Mutating a nanobody against the sulfurtransferase GlpE

The target was GlpE, a thiosulfate sulfurtransferase from Gammaproteobacteria. Every structure and outcome described here was computed, and none was measured in an experiment.

Target sequence: MSNWTHITADELLPNITEWNIVDIRDGNAFSQGHIPGAFHLTNDNVYDYIHKHDFTTPLVVVCYVGNSSRGAAEVLSNSGFENVYSLDGGMSFWRSAHPNIIEFQDD

Starting nanobody: DVQLVESGGGVVQPGGSLRLSCVASGYTVSDYHHGWYRQAPGKEREKVAHIFALNIKLYADSAKGRFTISRDESKNTVYLQMNSLRPEDTAAYYCRAQNSITGESYWGQGTLVTVSS

In silico complex, binder last:
Amino acid sequence: MSNWTHITADELLPNITEWNIVDIRDGNAFSQGHIPGAFHLTNDNVYDYIHKHDFTTPLVVVCYVGNSSRGAAEVLSNSGFENVYSLDGGMSFWRSAHPNIIEFQDD
Amino acid sequence: DVQLVESGGGVVQPGGSLRLSCVASGYTVSDYHHGWYRQAPGKEREKVAHIFALNIKLYADSAKGRFTISRDESKNTVYLQMNSLRPEDTAAYYCRAQNSITGESYWGQGTLVTVSS
């Protein structure tokens, strides 16, 4: 059974301050622009992330173009998160739709 | 030329309030997103609050419910309203502007906040 759903950039936008967002792209991609408030989820921190976050808060998974985030969304849903989404078009479409709502990594 | 000038810092007692101002020049504040950062002696600089387009605001856990970031486009100014101040809020506070598209960023010189009785 699929425990995750798709979400568009426009559907995510009004919720970005209250929902959890994880970005699974590499560190360079994350540093050069991510959705405001996104957490850079890596193999090194995913276990701690799962154990420190409220499973009832919606969780959005972001990748480059929306493909690999589907697999990650399935894994996170199976880990206990109740409302998991994969962002359609990934960060590529987000930049196109909302070019002025992008956070850059601090140095 | 982009410039940011912070003001409004000072010495206050615990429980007090301060409003920090960051007057911007050389750009229109709507073309940039802005943040307030702070650095206490011997500690790493930390983000306190951030404001993006469409009035989207993010806060550090330590600031939630006590601090409010805002913008006044007519005065090209970004504010940080700090309420219920605590001694651990003592730090130098810095304004940062970051171009919404390129990520190029600029910093102010800082304003000092001291919370003590």
């Amino acid at each position: 059974m699929s425990n995750w759903t798709h979400i568009t950039a426009d559907e995510l936008l009004p919720n970005i301050t209250e929902w959890n967002i994880v970005d699974i792209r590499d560190g360079n991609a994350f540093s050069q622009g991510h959705i405001p408030g996104a957490f850079h989820l890596t193999n090194d921190n995913v276990y701690d992330y799962i154990h420190k976050h409220d499973f009832t808060t919606p969780l959005v998974v972001v990748c480059y173009v929306g493909n690999s985030s589907r697999g990650a969304a399935e894994v996170l849903s199976n880990s206990g998160f109740e409302n998991v989404y994969s962002l359609d078009g990934g960060m590529s479409f987000w930049r196109s739709a909302h070019p002025n709502i992008i956070e850059f990594q601090d140095d | 030329d982009v410039q940011l000038v912070e003001s409004g810092g000072g010495v206050v007692q615990p429980g007090g309030s301060l409003r920090l101002s960051c007057v911007a020049s050389g750009y229109t504040v709507s073309d940039y997103h802005h943040g307030w950062y702070r650095q206490a002696p011997g500690k790493e600089r930390e983000k306190v609050a951030h404001i993006f387009a469409l009035n989207i605001k993010l806060y550090a856990d330590s600031a939630k419910g006590r601090f409010t970031i805002s913008r006044d486009e007519s005065k090209n100014t970004v504010y940080l309203q700090m309420n219920s101040l605590r001694p651990e809020d003592t730090a130098a506070y810095y304004c940062r502007a970051q171009n919404s598209i390129t990520g190029e960023s600029y910093w102010g010189q800082g304003t000092l906040v001291t919370v003590s009785s």

Residues are numbered sequentially along each chain, not by an antibody scheme. The starting design sat mainly against the target's C-terminal loop. Its CDR2 residues Phe52, Ala53, Leu54, Ile56 and Leu58 covered a largely hydrophobic patch formed by target Ile16, Pro36 and Asn100 through Glu103. Binder His33 hydrogen-bonded to the backbone of target Ile102, while Gln98 and Ser100 of CDR3 rested on target Phe104 and Asn100, respectively. Binder Lys47 paired with target Glu103, and binder Tyr37 and Arg96 held target Asp106.

1. The first design carried Phe52→Glu, replacing a CDR2 ring that lay against target Pro36, Ile102 and Glu103. Modelled in complex with the target, it was seemingly a far weaker binder than the starting design. No reliable pose emerged. A carboxylate probably suited neither the nonpolar surface nor the like charge of target Glu103.

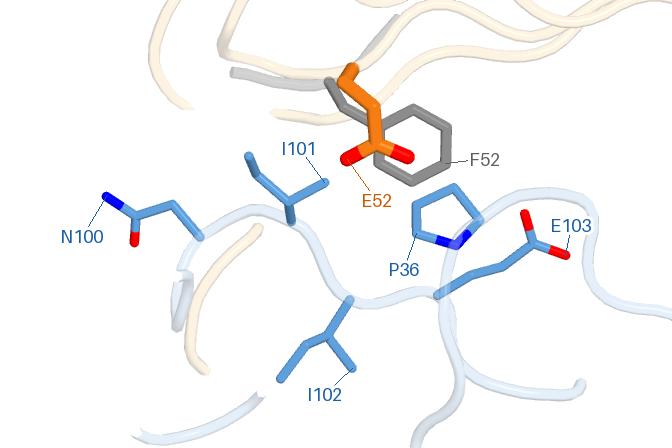
Phe52→Glu, with the old side chain gray, the new one orange, and target Pro36 and Asn100 through Glu103 blue. Dashes in these pictures mark polar contacts in a single prediction; a bond that most other predictions lack is treated as absent in the text.

2. His50→Lys changed a CDR2 residue that only grazed target Glu103. It yielded a tighter predicted binder and became the current lead. Lys50 formed salt bridges with target Glu103 and Asp106, suggesting that a long, positive side chain could exploit acids that histidine had left largely unused. Binder His33 traded its backbone hydrogen bond for contact with target Phe104.

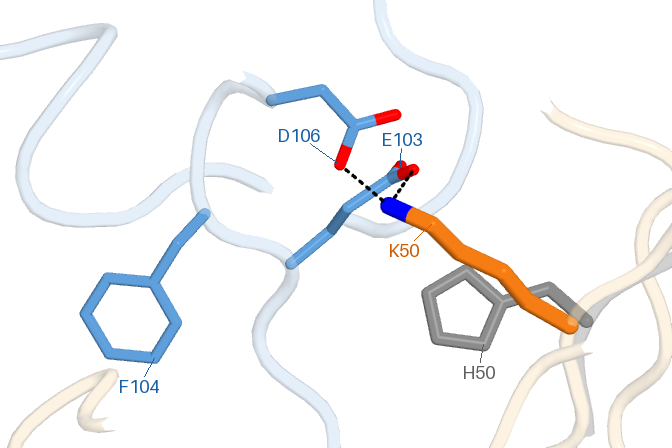
His50→Lys beside target Glu103, Phe104 and Asp106.

3. Phe52→Tyr added a hydroxyl to the ring facing target Pro36, Ile102 and Glu103. In the model, this variant seemed to bind less strongly than the current lead. Tyr52 hydrogen-bonded to target Glu103 but left Ile102. The new bond may not have repaid the cost of burying a polar group.

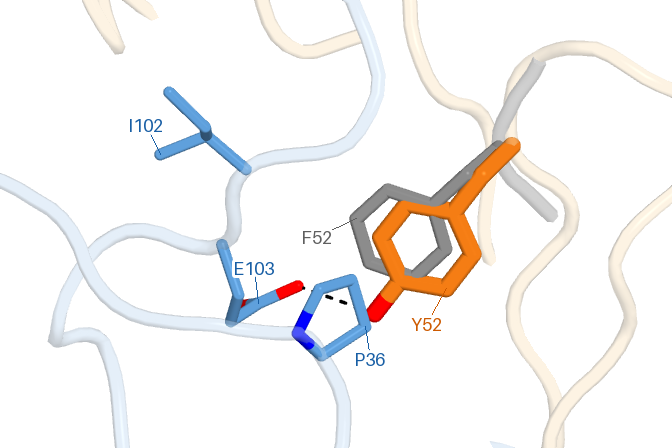
Phe52→Tyr with target Pro36, Ile102 and Glu103.

4. Leu54→Val and Gln98→Ile altered residues resting on target Ile101 and Phe104, respectively. The modelled variant was seemingly a weaker binder. Val54 kept its partner, but Ile98 scarcely reached its own, and binder Ala53 and Ser100 lost their packing against target Asn100. Either β-branched replacement may have fitted less well.

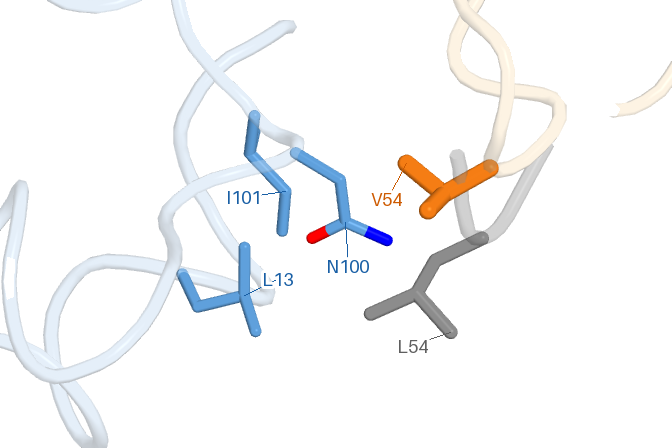
Leu54→Val near target Leu13, Asn100 and Ile101.

5. Phe52→Tyr, at the ring on target Pro36, Ile102 and Glu103, was combined with Gln98→Arg, beside target Phe104. Together they yielded a looser predicted binder. Tyr52 again bonded to target Glu103, and Arg98 formed salt bridges with target Asp106 and Asp107. However, binder Tyr37 and Lys47 lost their acidic partners, so the new polar contacts may partly have just displaced old ones.

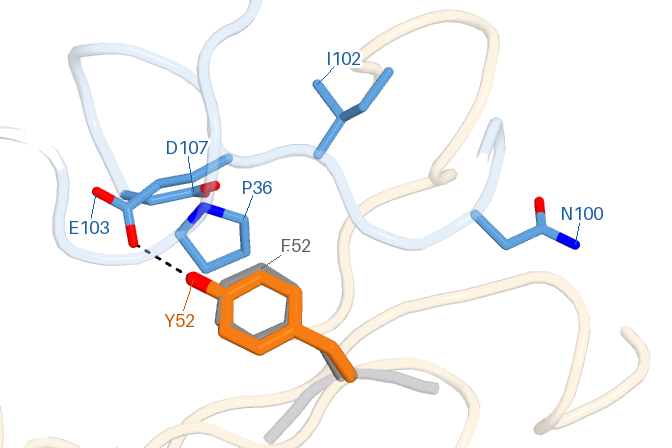
Phe52→Tyr amid target Pro36, Asn100, Ile102, Glu103 and Asp107.

6. Leu54→Arg and Ile56→Phe changed CDR2 residues that shared target Ile101, with Ile56 also touching target Ile16. The variant was predicted to bind far less strongly than the current lead and could not be placed with confidence. Added charge, added bulk or both probably disrupted this aliphatic patch.

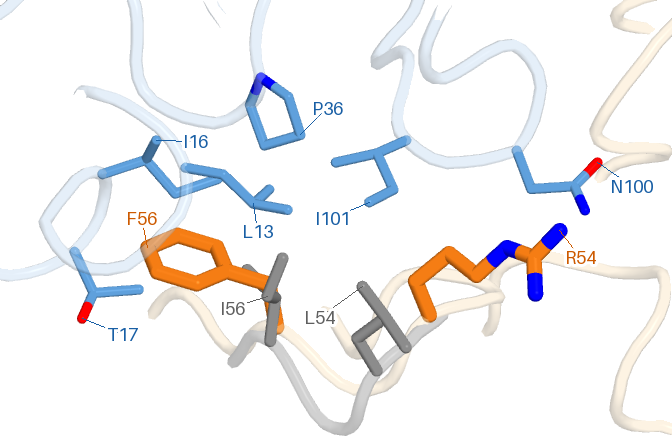
Leu54→Arg and Ile56→Phe laid onto the earlier design's pose, near target Leu13, Ile16, Pro36 and Ile101.

7. Phe52→Tyr, facing target Pro36, Ile102 and Glu103, came with Arg96→Lys, at a CDR3 salt bridge to target Asp106. Modelled with the target, this was seemingly a far weaker binder. Tyr52 bonded as before and Lys96 kept the bridge, but binder Lys50 lost its own to Asp106. Preserving charge may not have preserved the network's geometry, although the tyrosine could share the blame.

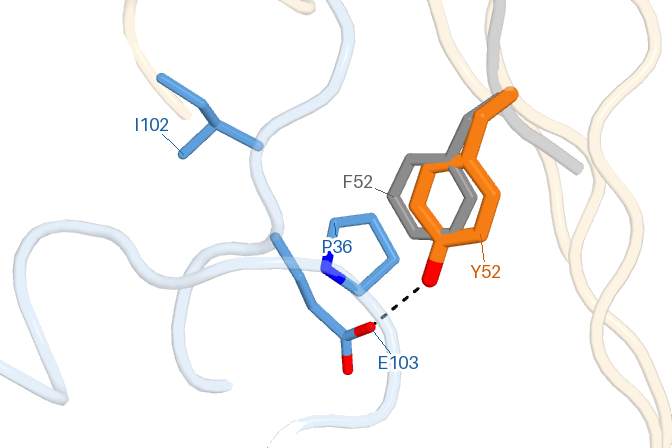
Phe52→Tyr against target Pro36, Ile102 and Glu103.

8. Leu54→Ile and Leu58→Thr replaced CDR2 leucines, the first lying on target Ile101 and the second on target Pro36 and Gly37. They yielded a far looser predicted binder, with no dependable pose. The patch may have needed leucine's shape or nonpolar reach at either position.

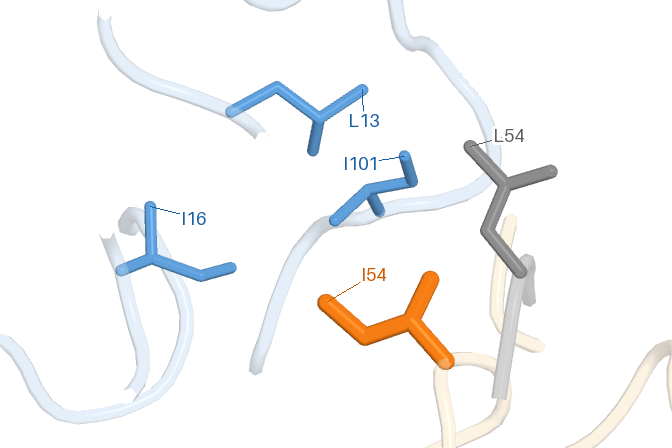
Leu54→Ile with target Leu13, Ile16 and Ile101.

9. Phe52→Arg put a positive charge where the ring met target Pro36, Ile102 and Glu103. By prediction, it bound far less strongly than the current lead, and its placement was uncertain. Since both charges had fared badly here, the site apparently called for a nonpolar ring despite the neighbouring acid.

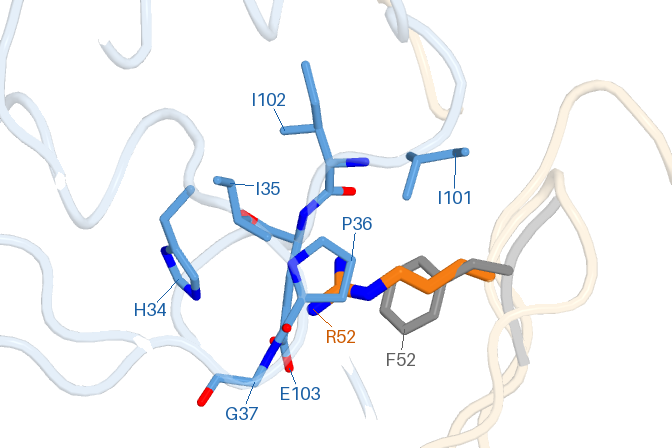
Phe52→Arg laid onto the earlier design's pose, near target Pro36, Ile102 and Glu103.

10. Ser100→Glu and Ile101→Val changed binder CDR3 residues touching target Asn100 and Pro99, respectively. The modelled variant was seemingly a weaker binder. Glu100 stayed on target Asn100, while Val101 left Pro99 and only brushed target Phe104. The lost packing, or an extra negative charge near an acidic loop, could explain this.

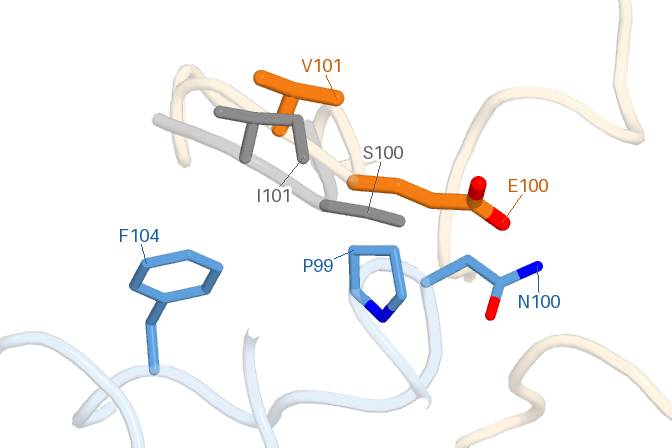
Ser100→Glu and Ile101→Val beside target Pro99, Asn100 and Phe104.

11. Tyr32→Leu changed a CDR1 residue without lasting target contact, and Gln98→Arg changed the neighbour of target Phe104. The pair yielded a tighter predicted binder, and both were carried forward. Leu32 stayed off the interface, while Arg98 kept Phe104 and bridged to target Asp106 and Asp107. Binder His33 and Tyr37 also engaged Asp107. Charge pairing plausibly helped, though neither mutation was tried alone.

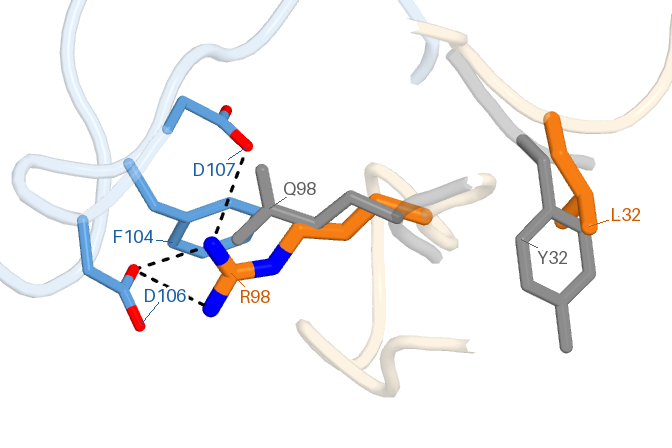
Tyr32→Leu and Gln98→Arg with target Phe104, Asp106 and Asp107.

12. Phe52→Tyr, on target Pro36, Ile102 and Glu103, was paired with Lys57→Ile, at a CDR2 residue grazing target Thr17. In the model, the variant seemed to bind far less strongly than the current lead. Both positions kept their contacts, and Tyr52 added its bond to Glu103. Binder His33 and Tyr37 lost some hold on target Asp107, but the contacts hardly explained so large a drop.

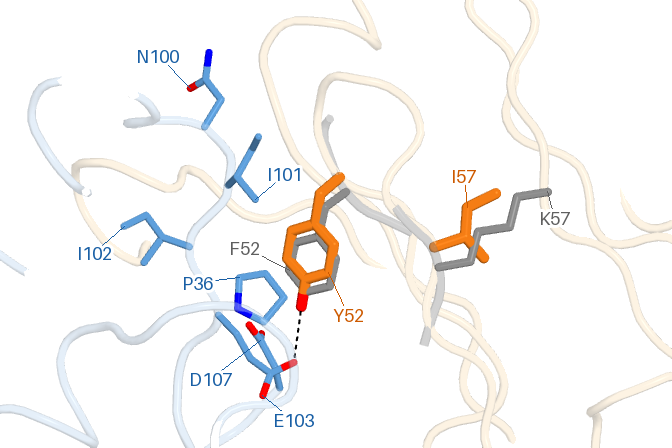
Phe52→Tyr and Lys57→Ile with target Pro36, Ile102, Glu103 and Asp107.

13. Ile56→Leu altered the contact with target Ile16 and Ile101, and Arg96→Gly removed a side chain bridging target Asp106 and Asp107. Modelled in complex, this was seemingly a far weaker binder. Leu56 exchanged target Ile101 for Pro36, and Gly96 made no stable contact. The missing salt bridges were a likely cause, though not an isolated one.

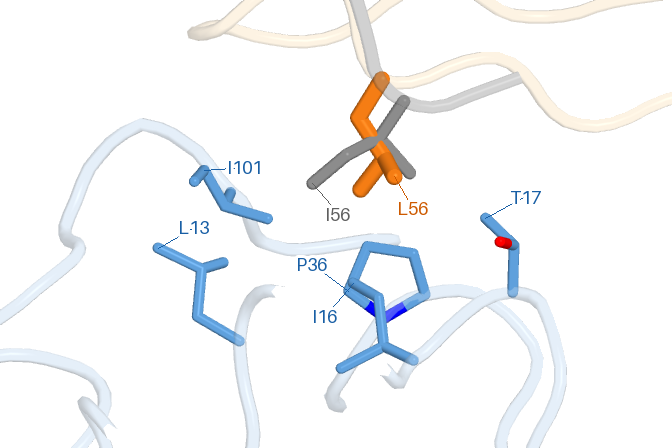
Ile56→Leu among target Leu13, Ile16, Thr17, Pro36 and Ile101.

14. Arg98→Ala trimmed the side chain that lay on target Phe104 and paired with Asp106 and Asp107. It yielded a looser predicted binder. Ala98 held none of these partners, supporting the inference that arginine's reach and charge were useful here.

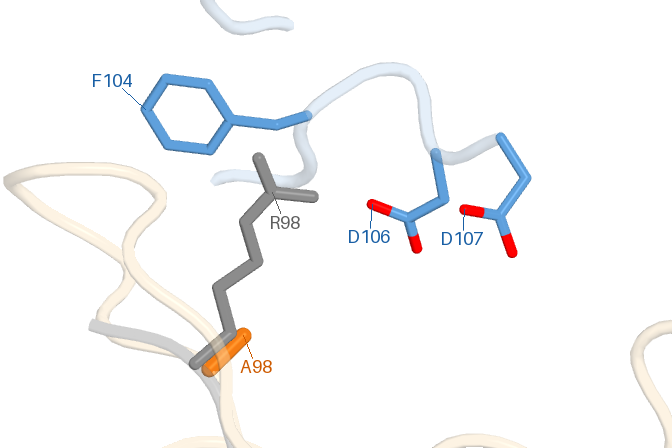
Arg98→Ala opposite target Phe104, Asp106 and Asp107.

15. Leu58→Thr changed the residue on target Pro36 and Gly37, and Ser100→Gly removed a serine bonded to the backbone of target Asn100. The variant was predicted to bind far less strongly than the current lead. Both new residues merely skimmed the target, and binder His33 lost target Phe104 and Asp107. Shrinking both side chains probably loosened separate parts of the interface.

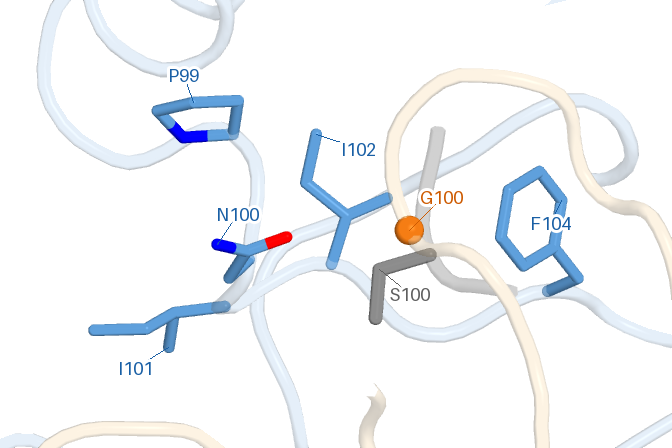
Ser100→Gly near target Pro99, Asn100, Ile102 and Phe104.

16. His33→Tyr changed the CDR1 residue touching target Phe104 and Asp107, and Ala53→Ser the CDR2 residue on target Asn100. The modelled variant was seemingly a stronger binder and became the current lead. Tyr33 lay against target Glu103 and hydrogen-bonded to the Phe104 backbone, while Ser53 bonded to the backbone of target Asn100. Binder Tyr37 returned to target Asp106. Either new hydroxyl may have helped pin the loop.

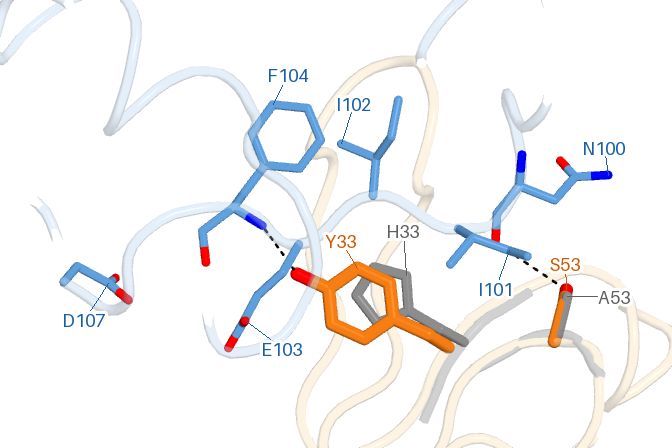
His33→Tyr and Ala53→Ser along target Asn100 through Phe104.

17. Arg98→Lys replaced a residue that now rested on target Phe104 and bonded to the backbone of target Gln105. It yielded a far looser predicted binder. Lys98 kept the packing but lost the hydrogen bond, suggesting that arginine's longer, forked head mattered beyond its charge.

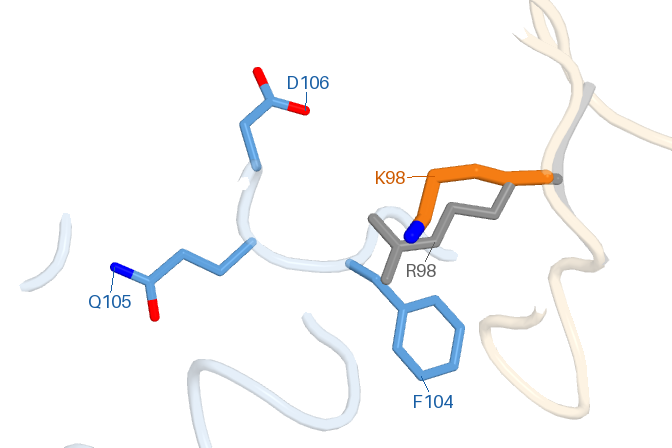
Arg98→Lys beside target Phe104, Gln105 and Asp106.

18. Tyr33→Phe altered the residue bonded to the backbone of target Phe104, and Arg96→Ser the partner of target Asp106 and Asp107. In the model, the variant seemed to bind far less strongly than the current lead. Phe33 lay on target Asn100, Ile102 and Phe104 without the hydrogen bond, and Ser96 had no persistent contact. Either polar loss could have been responsible.

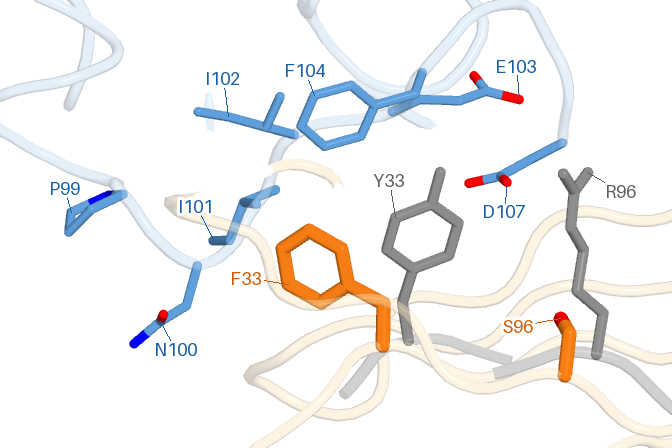
Tyr33→Phe and Arg96→Ser with target Asn100, Ile102, Phe104 and Asp107.

The best design overall was design 16, carrying Tyr32→Leu, His33→Tyr, His50→Lys, Ala53→Ser and Gln98→Arg. It was predicted to bind far better than the starting design, with a confidently modelled interface.

Final sequence: DVQLVESGGGVVQPGGSLRLSCVASGYTVSDLYHGWYRQAPGKEREKVAKIFSLNIKLYADSAKGRFTISRDESKNTVYLQMNSLRPEDTAAYYCRARNSITGESYWGQGTLVTVSS

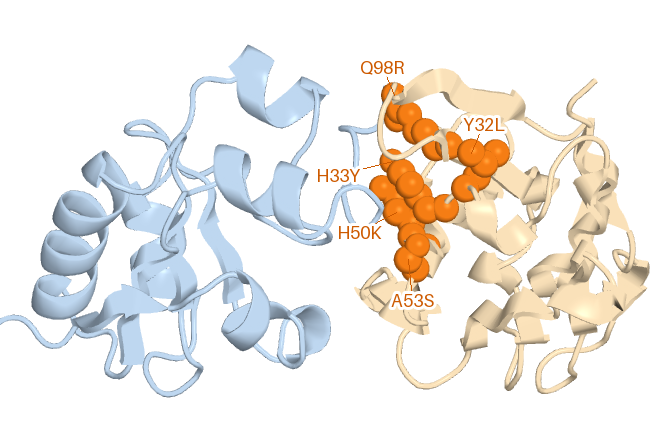
The final complex, with the target pale blue, the binder pale orange and the side chains that differ from the start as orange spheres.

Against this target, the predictions favored a binder that offers positive charge to the acidic end of the loop. Binder Lys50 paired with target Glu103 and Asp106, and binder Arg96 with Asp106 and Asp107. At binder position 98, which lay on target Phe104 and reached the Gln105 backbone, arginine outperformed both alanine and lysine.

They also favored hydrogen bonds along that loop, from binder Tyr33, Ser53 and Ser100 to its backbone and from Tyr37 to target Asp106. Over target Ile16, Pro36 and Ile101, they favored keeping the nonpolar CDR2 residues Phe52, Leu54, Ile56 and Leu58.

The clearest thing to avoid was a charge or hydroxyl at binder position 52, even when it added a hydrogen bond. Designs that replaced binder Leu54, Ile56, Leu58, Arg96 or Ser100 were also disfavored, although those mutations always came in pairs, leaving their individual costs uncertain.